The target is the bacterial addiction module toxin RelE: MDYFGFTETQRFVKRAENLLGADVVSEIQLYLCKYPDDGAVIPASSGIRKLRWSASGRGKRGGARIIYYFADIAGRILLLDIYAKNEKENLAAKDLRELKNAVDFWLGEIEKSGEIR

The starting design is a 92-residue minibinder: SLEEDISRFADNIAAQGREEILRRNGGKPPKLSDPKARKMIRKVFMRVPSQVLDDFLKKNGLPPDPPKTSDDESEHEAFRENLRRLKEKLSQ

A model of the two together, with the target as the first chain:
């Protein structure tokens, strides 16, 4: 049972492995354990956050955007998506809707576990 | 792995956070509809995870604060090198 720490979508796992490598992902996870609300809330997203990660080990070209949700009442983080800075500036409305649905489902699973009411 | 160790410490953080929330609310579960209660809960979960993480990192020879995203790439590289060393120690 995973009460605190990271739940990850399949999309996040695939992209993070290719984009950042395990050491950078570990650093990001430790960063979010310390500063879970550092990412800015995306407008009209019901709390989905974007963390701008400028150092990726790819020299001056690279940067990443980590899309996540912090369930502050449960002390849990859902890692939703990641993309390179030069891939896109913002999420498309269709993608944001899908992420919101994933968050709603995940919060429902947490509620069933008894961690929040 | 390091990720699994972080997850186990995160589980402990949640339990400690819930205990501290009860202490701050006079031994009673807070009403989640109350904005003051929600603010207090967020403060606890922001502070307690930090303390537990700091202890875990210190015990394993790591700096207690990960570099901020605005810090130089060289600071991030140094932190990641320390993570590699920790992974090597834990794999023994």
């Amino acid at each position: 049972m995973d009460y605190f720490g990271f739940t990850e979508t399949q999309r996040f796992v695939k992209r993070a492995e290719n984009l950042l490598g395990a050491d950078v992902v570990s650093e990001i996870q430790l960063y979010l354990c310390k500063y879970p609300d550092d990412g800015a809330v995306i407008p009209a997203s019901s709390g989905i956050r974007k963390l701008r990660w400028s150092a990726s080990g790819r020299g001056k070209r690279g940067g990443a955007r980590i899309i996540y949700y912090f369930a502050d009442i449960a002390g849990r983080i859902l890692l939703l998506d990641i993309y390179a800075k030069n891939e896109k500036e913002n999420l498309a409305a269709k993608d944001l809707r899908e992420l919101k649905n994933a968050v709603d489902f995940w919060l429902g699973e947490i509620e069933k576990s008894g961690e929040i009411r | 792995s390091l990720e699994e160790d972080i997850s186990r410490f995160a589980d402990n953080i949640a339990a400690q956070g819930r205990e501290e929330i009860l202490r701050r609310n006079g031994g009673k579960p807070p009403k989640l509809s109350d904005p003051k209660a929600r603010k207090m809960i967020r403060k606890v979960f922001m502070r307690v995870p930090s303390q537990v993480l700091d202890d875990f990192l210190k015990k394993n020879g790591l700096p207690p604060d990960p570099p901020k995203t605005s810090d130089d790439e060289s600071e991030h590289e140094a932190f990641r090198e320390n993570l590699r060393r920790l992974k090597e120690k834990l794999s023994q």

The site centres on a target helix bearing Asp23, Glu27, Leu30, Tyr31 and Lys34, flanked by Trp53 and a turn around Ile73. The binder meets it with three helices and their connecting loops. All structures and outcomes here come from computer prediction, and none is measured. Mutated positions are always the binder's.

Problem: How does Arg18→Leu/Pro49→Phe, in helices 1 and 2, compare with the start?

Solution: It ranks far worse. Arg18 has no stable contact, and Pro49 only grazes target Phe4 and Cys33. The variant cannot be placed reliably, so the cause stays open.

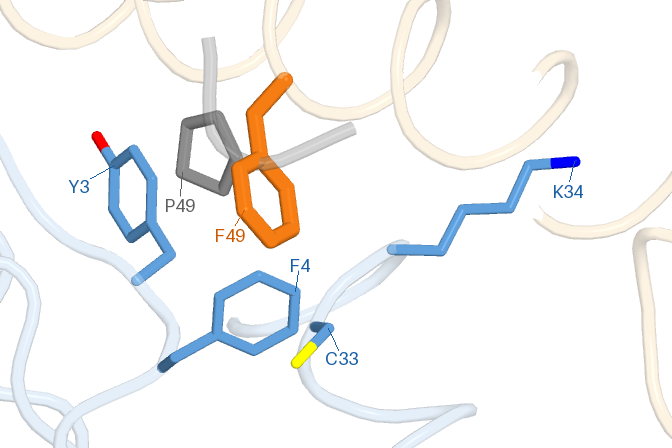
Pro49→Phe near target Phe4 and Cys33, with the old side chain gray, the new one orange and target residues blue. Dashes in these pictures mark polar contacts in a single prediction; the text counts only contacts that most of the models share.

Problem: What comes of Ala10→Phe/Ile41→Phe/Pro66→Arg/Phe79→Leu?

Solution: A predicted loss, with no dependable pose. Ala10 lies beside target Phe4 and Gly5, Ile41 rests on target Ile73, and Pro66 and Phe79 both cover target Leu30. Reshaping so many nonpolar surfaces may spoil the fit.

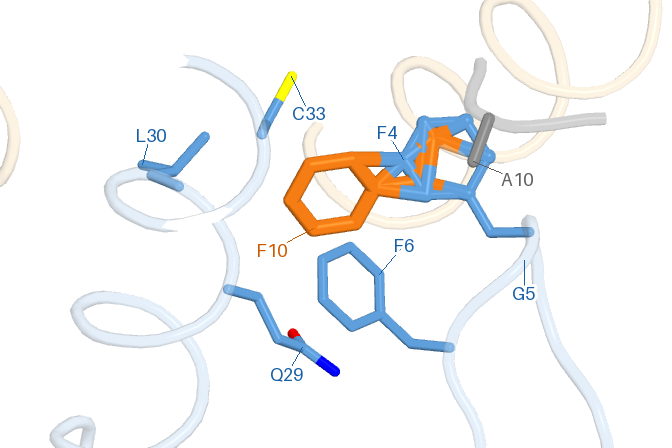
Ala10→Phe near target Phe4, Gly5 and Phe6.

Problem: How does Ser7→Tyr/His76→Asn fare?

Solution: It ranks worse, and its placement is uncertain. Ser7 is peripheral, but His76 in helix 3 hydrogen-bonds to target Glu27 and packs against target Trp53. Asparagine may not do both jobs.

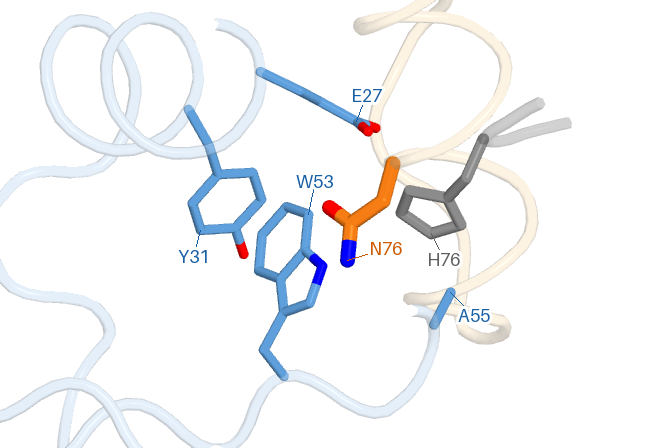
His76→Asn, overlaid on the earlier pose, near target Glu27 and Trp53.

Problem: What about Ala10→Asn/Glu73→Phe?

Solution: The predicted loss is large. Ala10 only brushes the target, as does Glu73, near target Ala55 and Gly57. No trustworthy pose emerges, and these faint contacts do not explain why.

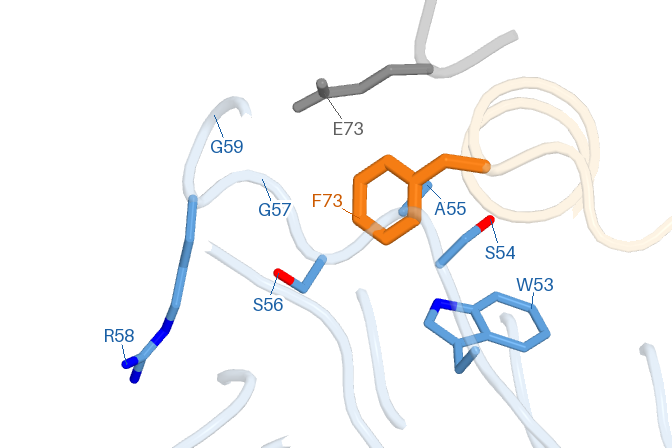
Glu73→Phe, overlaid on the earlier pose, near target Ala55 and Gly57.

Problem: Where does Ile6→Leu/Glu73→Met/Phe79→Trp/Leu83→Glu rank?

Solution: Far worse, with no settled pose. Ile6, Phe79 and Leu83 all pack against target Leu30. Glutamate at 83 would also bring like charge toward target Glu27, one plausible liability.

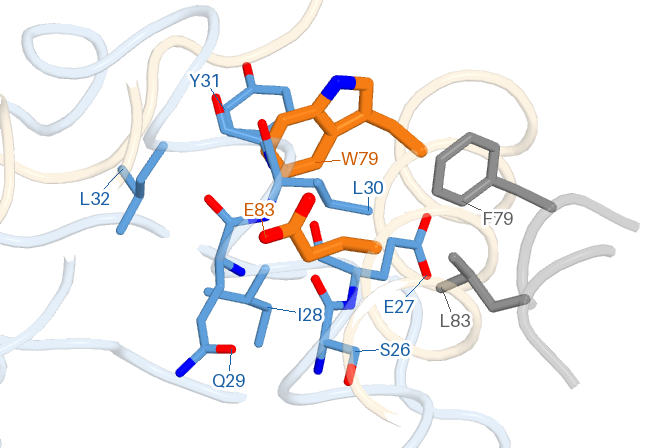
Phe79→Trp/Leu83→Glu, overlaid on the earlier pose, near target Glu27 and Leu30.

Problem: What comes of Ser7→Gln/Ala14→Val/Thr69→Pro/Lys87→Asp?

Solution: It ranks far better and becomes the running best. In helix 1, Gln7 and Val14 turn glancing contacts into packing on target Phe4 and Arg76, and Asp11 gains a hydrogen bond to the target's Gly5 backbone. Pro69 keeps threonine's packing on target Tyr31 and Trp53 and adds backbone hydrogen bonding with target Ser54, perhaps by stiffening its loop. Position 87 stays out of contact. Credit cannot be divided among the four.

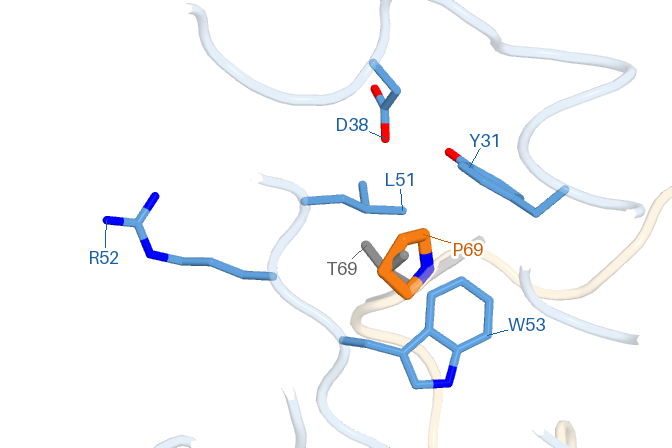
Thr69→Pro near target Tyr31 and Trp53.

Problem: How does Pro49→Phe/Pro66→Ile compare with this running best?

Solution: It ranks worse despite new packing. Phe49 reaches target Cys33, Pro36, Phe70 and Gly75, and Ile66 adds target Leu30 to proline's contact with target Tyr31. Binder Phe9, Arg38 and Ser50 lose contacts, which may offset that.

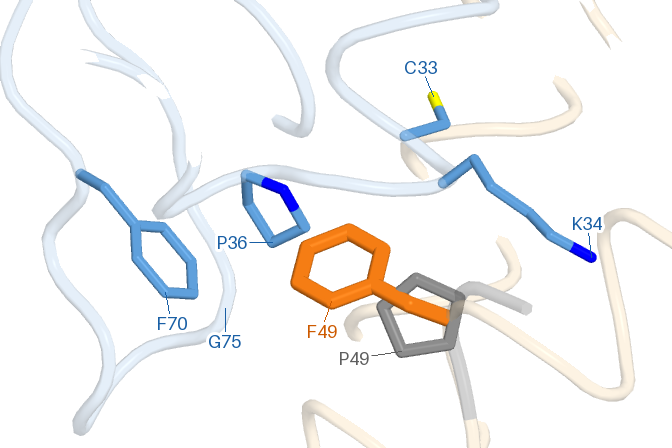
Pro49→Phe near target Cys33, Pro36 and Phe70.

Problem: What does Phe45→Ile/Pro67→Trp do?

Solution: It brings a large predicted loss, and the binder docks differently. Phe45 in helix 2 covers target Ile73, Ala74 and Gly75, whereas isoleucine holds no lasting contact. Loop position 67, formerly skimming target Tyr31 and Trp53, now meets distant target Phe105 and Trp106. The flat ring at 45 may help anchor the original pose.

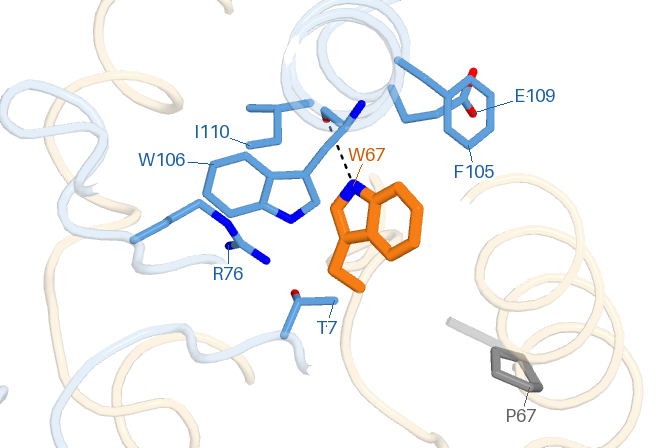
Pro67→Trp near target Phe105 and Trp106, with the old binder overlaid on the new pose.

Problem: And Ile6→Ala/Ser50→Gly/Pro69→Glu/Arg84→Lys?

Solution: This step ranks far worse and yields no reliable pose. It trims side chains that touch target Leu30 and Lys34, replaces the proline on target Trp53, and alters the salt-bridge partner of target Asp23. Any of these could contribute.

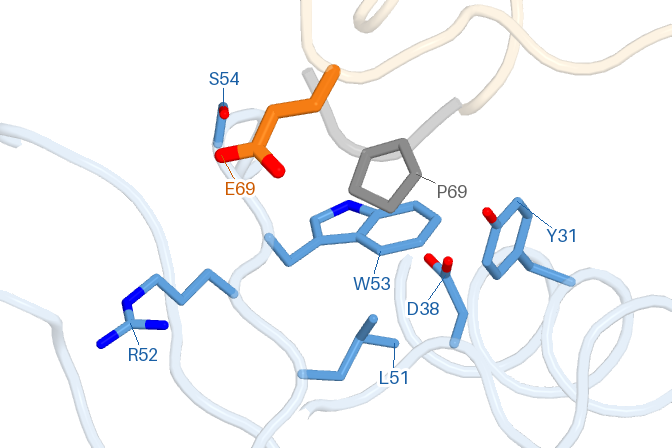
Pro69→Glu, overlaid on the earlier pose, near target Tyr31, Trp53 and Ser54.

Problem: How does Leu2→Met/Ile6→Thr/Ala10→Gly/Leu53→Phe fare?

Solution: The result is a large predicted loss. Positions 2, 6 and 10 let go of target Ser26, Leu30, Gly5 and Phe6, while position 53 shifts from target Lys34 to Leu30. Threonine and glycine both favor helices less, which may loosen helix 1.

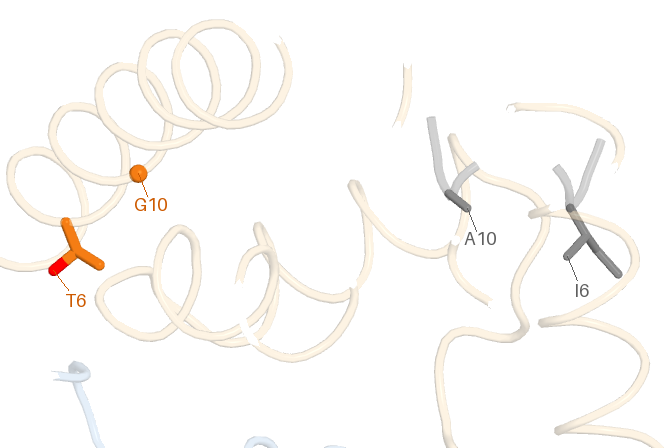
Ile6→Thr/Ala10→Gly, with the old binder overlaid on the new pose and no target residue near enough to draw.

Problem: What about Phe9→Leu/Asn82→Ser?

Solution: It ranks about level, and the running best stands. Position 9 in helix 1 trades target Leu30 for Cys33, apparently an even exchange of nonpolar contacts. Position 82 has no stable contact either way.

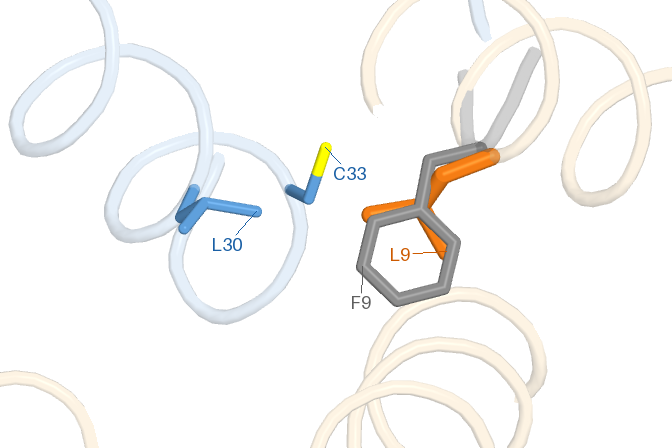
Phe9→Leu near target Leu30 and Cys33.

Problem: Where does Phe9→Leu/Pro49→Phe rank?

Solution: Better, making it the running best. Leu9 again moves to target Cys33, and Phe49, where proline hardly reached, fills the hydrophobic patch of target Cys33, Pro36, Phe70, Gly75 and Ile77. Binder Phe56 now packs on target Leu30. Both earlier Phe49 variants kept Phe9 and lost, so the smaller leucine may make room for the new ring, though those variants carried other mutations too.

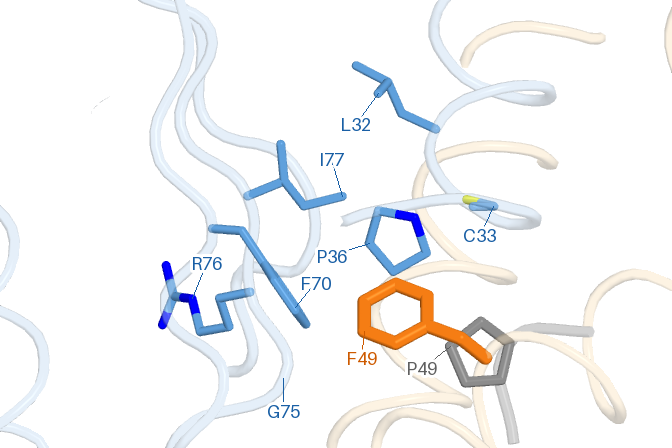
Pro49→Phe near target Cys33, Phe70 and Ile77.

Problem: What comes of Leu9→Val/Val14→Glu?

Solution: A predicted loss. Val9 still touches target Cys33, but Glu14 gives up valine's packing on target Arg76 and forms no salt bridge in return. Nonpolar contact seems to suit position 14 better than charge.

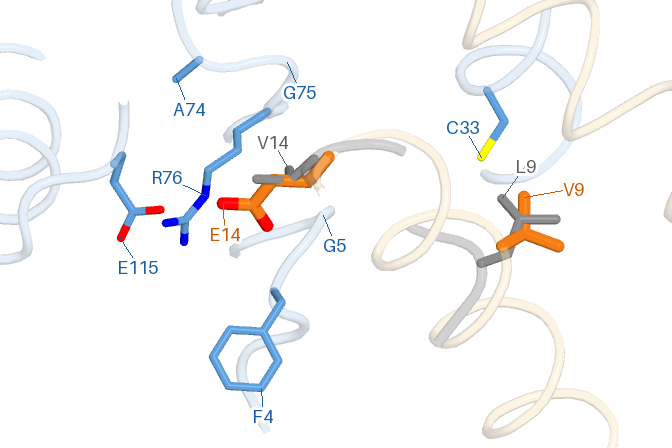
Leu9→Val/Val14→Glu near target Cys33 and Arg76.

Problem: How does Phe45→Gly/Arg84→Glu fare?

Solution: It ranks far worse. Glycine abandons target Ile73, Ala74 and Gly75, and Glu84 in helix 3 turns the salt bridge with target Asp23 into a like-charge pairing. Helix 1 also sheds contacts. Lost packing and repulsion probably both contribute.

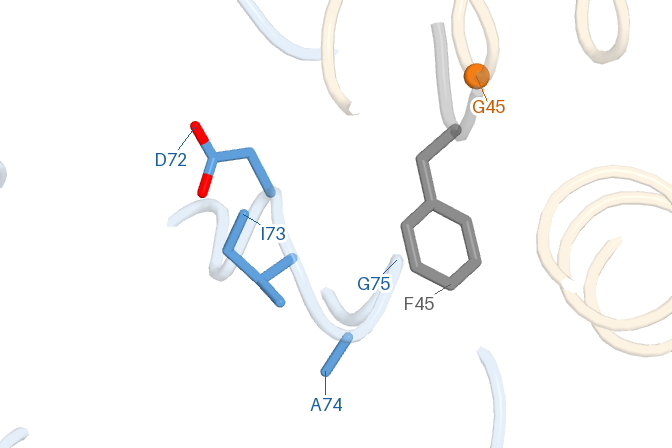
Phe45→Gly near target Ile73, Ala74 and Gly75.

Problem: What does Ile41→Thr/Pro66→Ile do?

Solution: It gives a predicted gain and becomes the running best. Thr41 keeps isoleucine's contact with target Ile73, and Ile66 moves from target Tyr31 and Lys34 to the more hydrophobic pair of Leu30 and Tyr31. Binder Pro29 also picks up the target's tail at Gly114, Ile116 and Arg117. Ile66 appeared in an earlier loss, so any benefit from it may depend on context.

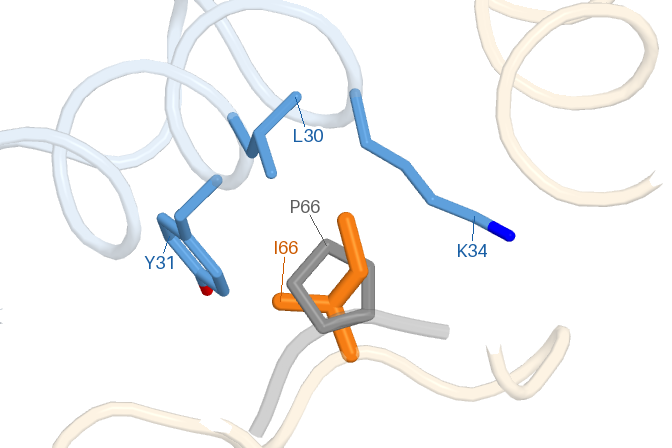
Pro66→Ile near target Leu30, Tyr31 and Lys34.

Problem: What about Ile13→Lys/Pro69→Lys?

Solution: The predicted loss is large. Lys13 largely gives up isoleucine's packing on target Cys33, and binder Leu9 and Leu53 lose theirs. Lys69 still packs on target Tyr31 and Trp53 but exchanges the Ser54 hydrogen bond for others. Charge in the hydrophobic cluster around target Cys33 is a likely cost.

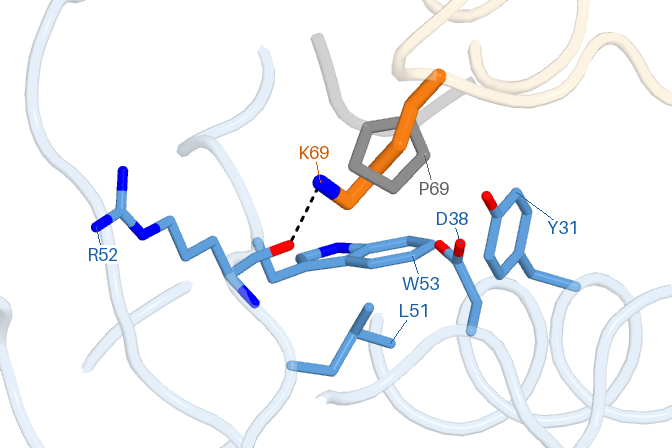
Pro69→Lys near target Tyr31, Arg52 and Trp53.

The best design overall carries Ser7→Gln/Phe9→Leu/Ala14→Val/Ile41→Thr/Pro49→Phe/Pro66→Ile/Thr69→Pro/Lys87→Asp. It ranks far better than the start, and its interface is predicted with confidence: SLEEDIQRLADNIVAQGREEILRRNGGKPPKLSDPKARKMTRKVFMRVFSQVLDDFLKKNGLPPDIPKPSDDESEHEAFRENLRRLDEKLSQ

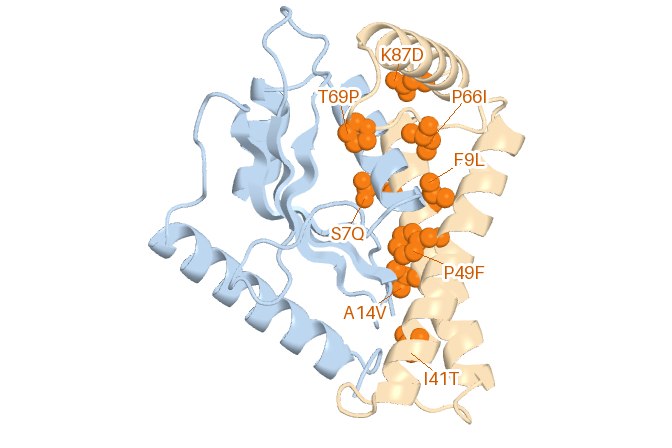
The final complex, with the target pale blue, the binder pale orange and side chains that differ from the start as orange spheres.

The predictions favor a hydrophobic centre: binder Leu9, Ile13, Phe49 and Leu53 around target Cys33, and binder Ile6, Phe56, Ile66, Phe79 and Leu83 around target Leu30. They also favor an aromatic ring at 45 over the target's Ile73 turn, compact Ala10 and Val14 in helix 1, and Pro69 against target Tyr31 and Trp53.

At the rim, the favored design pairs binder Arg42 with target Asp37 and Asp72, binder Asp54 with target Lys34, binder His76 and Arg80 with target Glu27, and binder Arg84 with target Asp23.

The predictions disfavor charge at 13 or 14, acids at 83 or 84, glycine in the contacting helices and loss of the ring at 45. Since every step combines mutations, these preferences are inferences, and neighbouring side chains are best chosen together.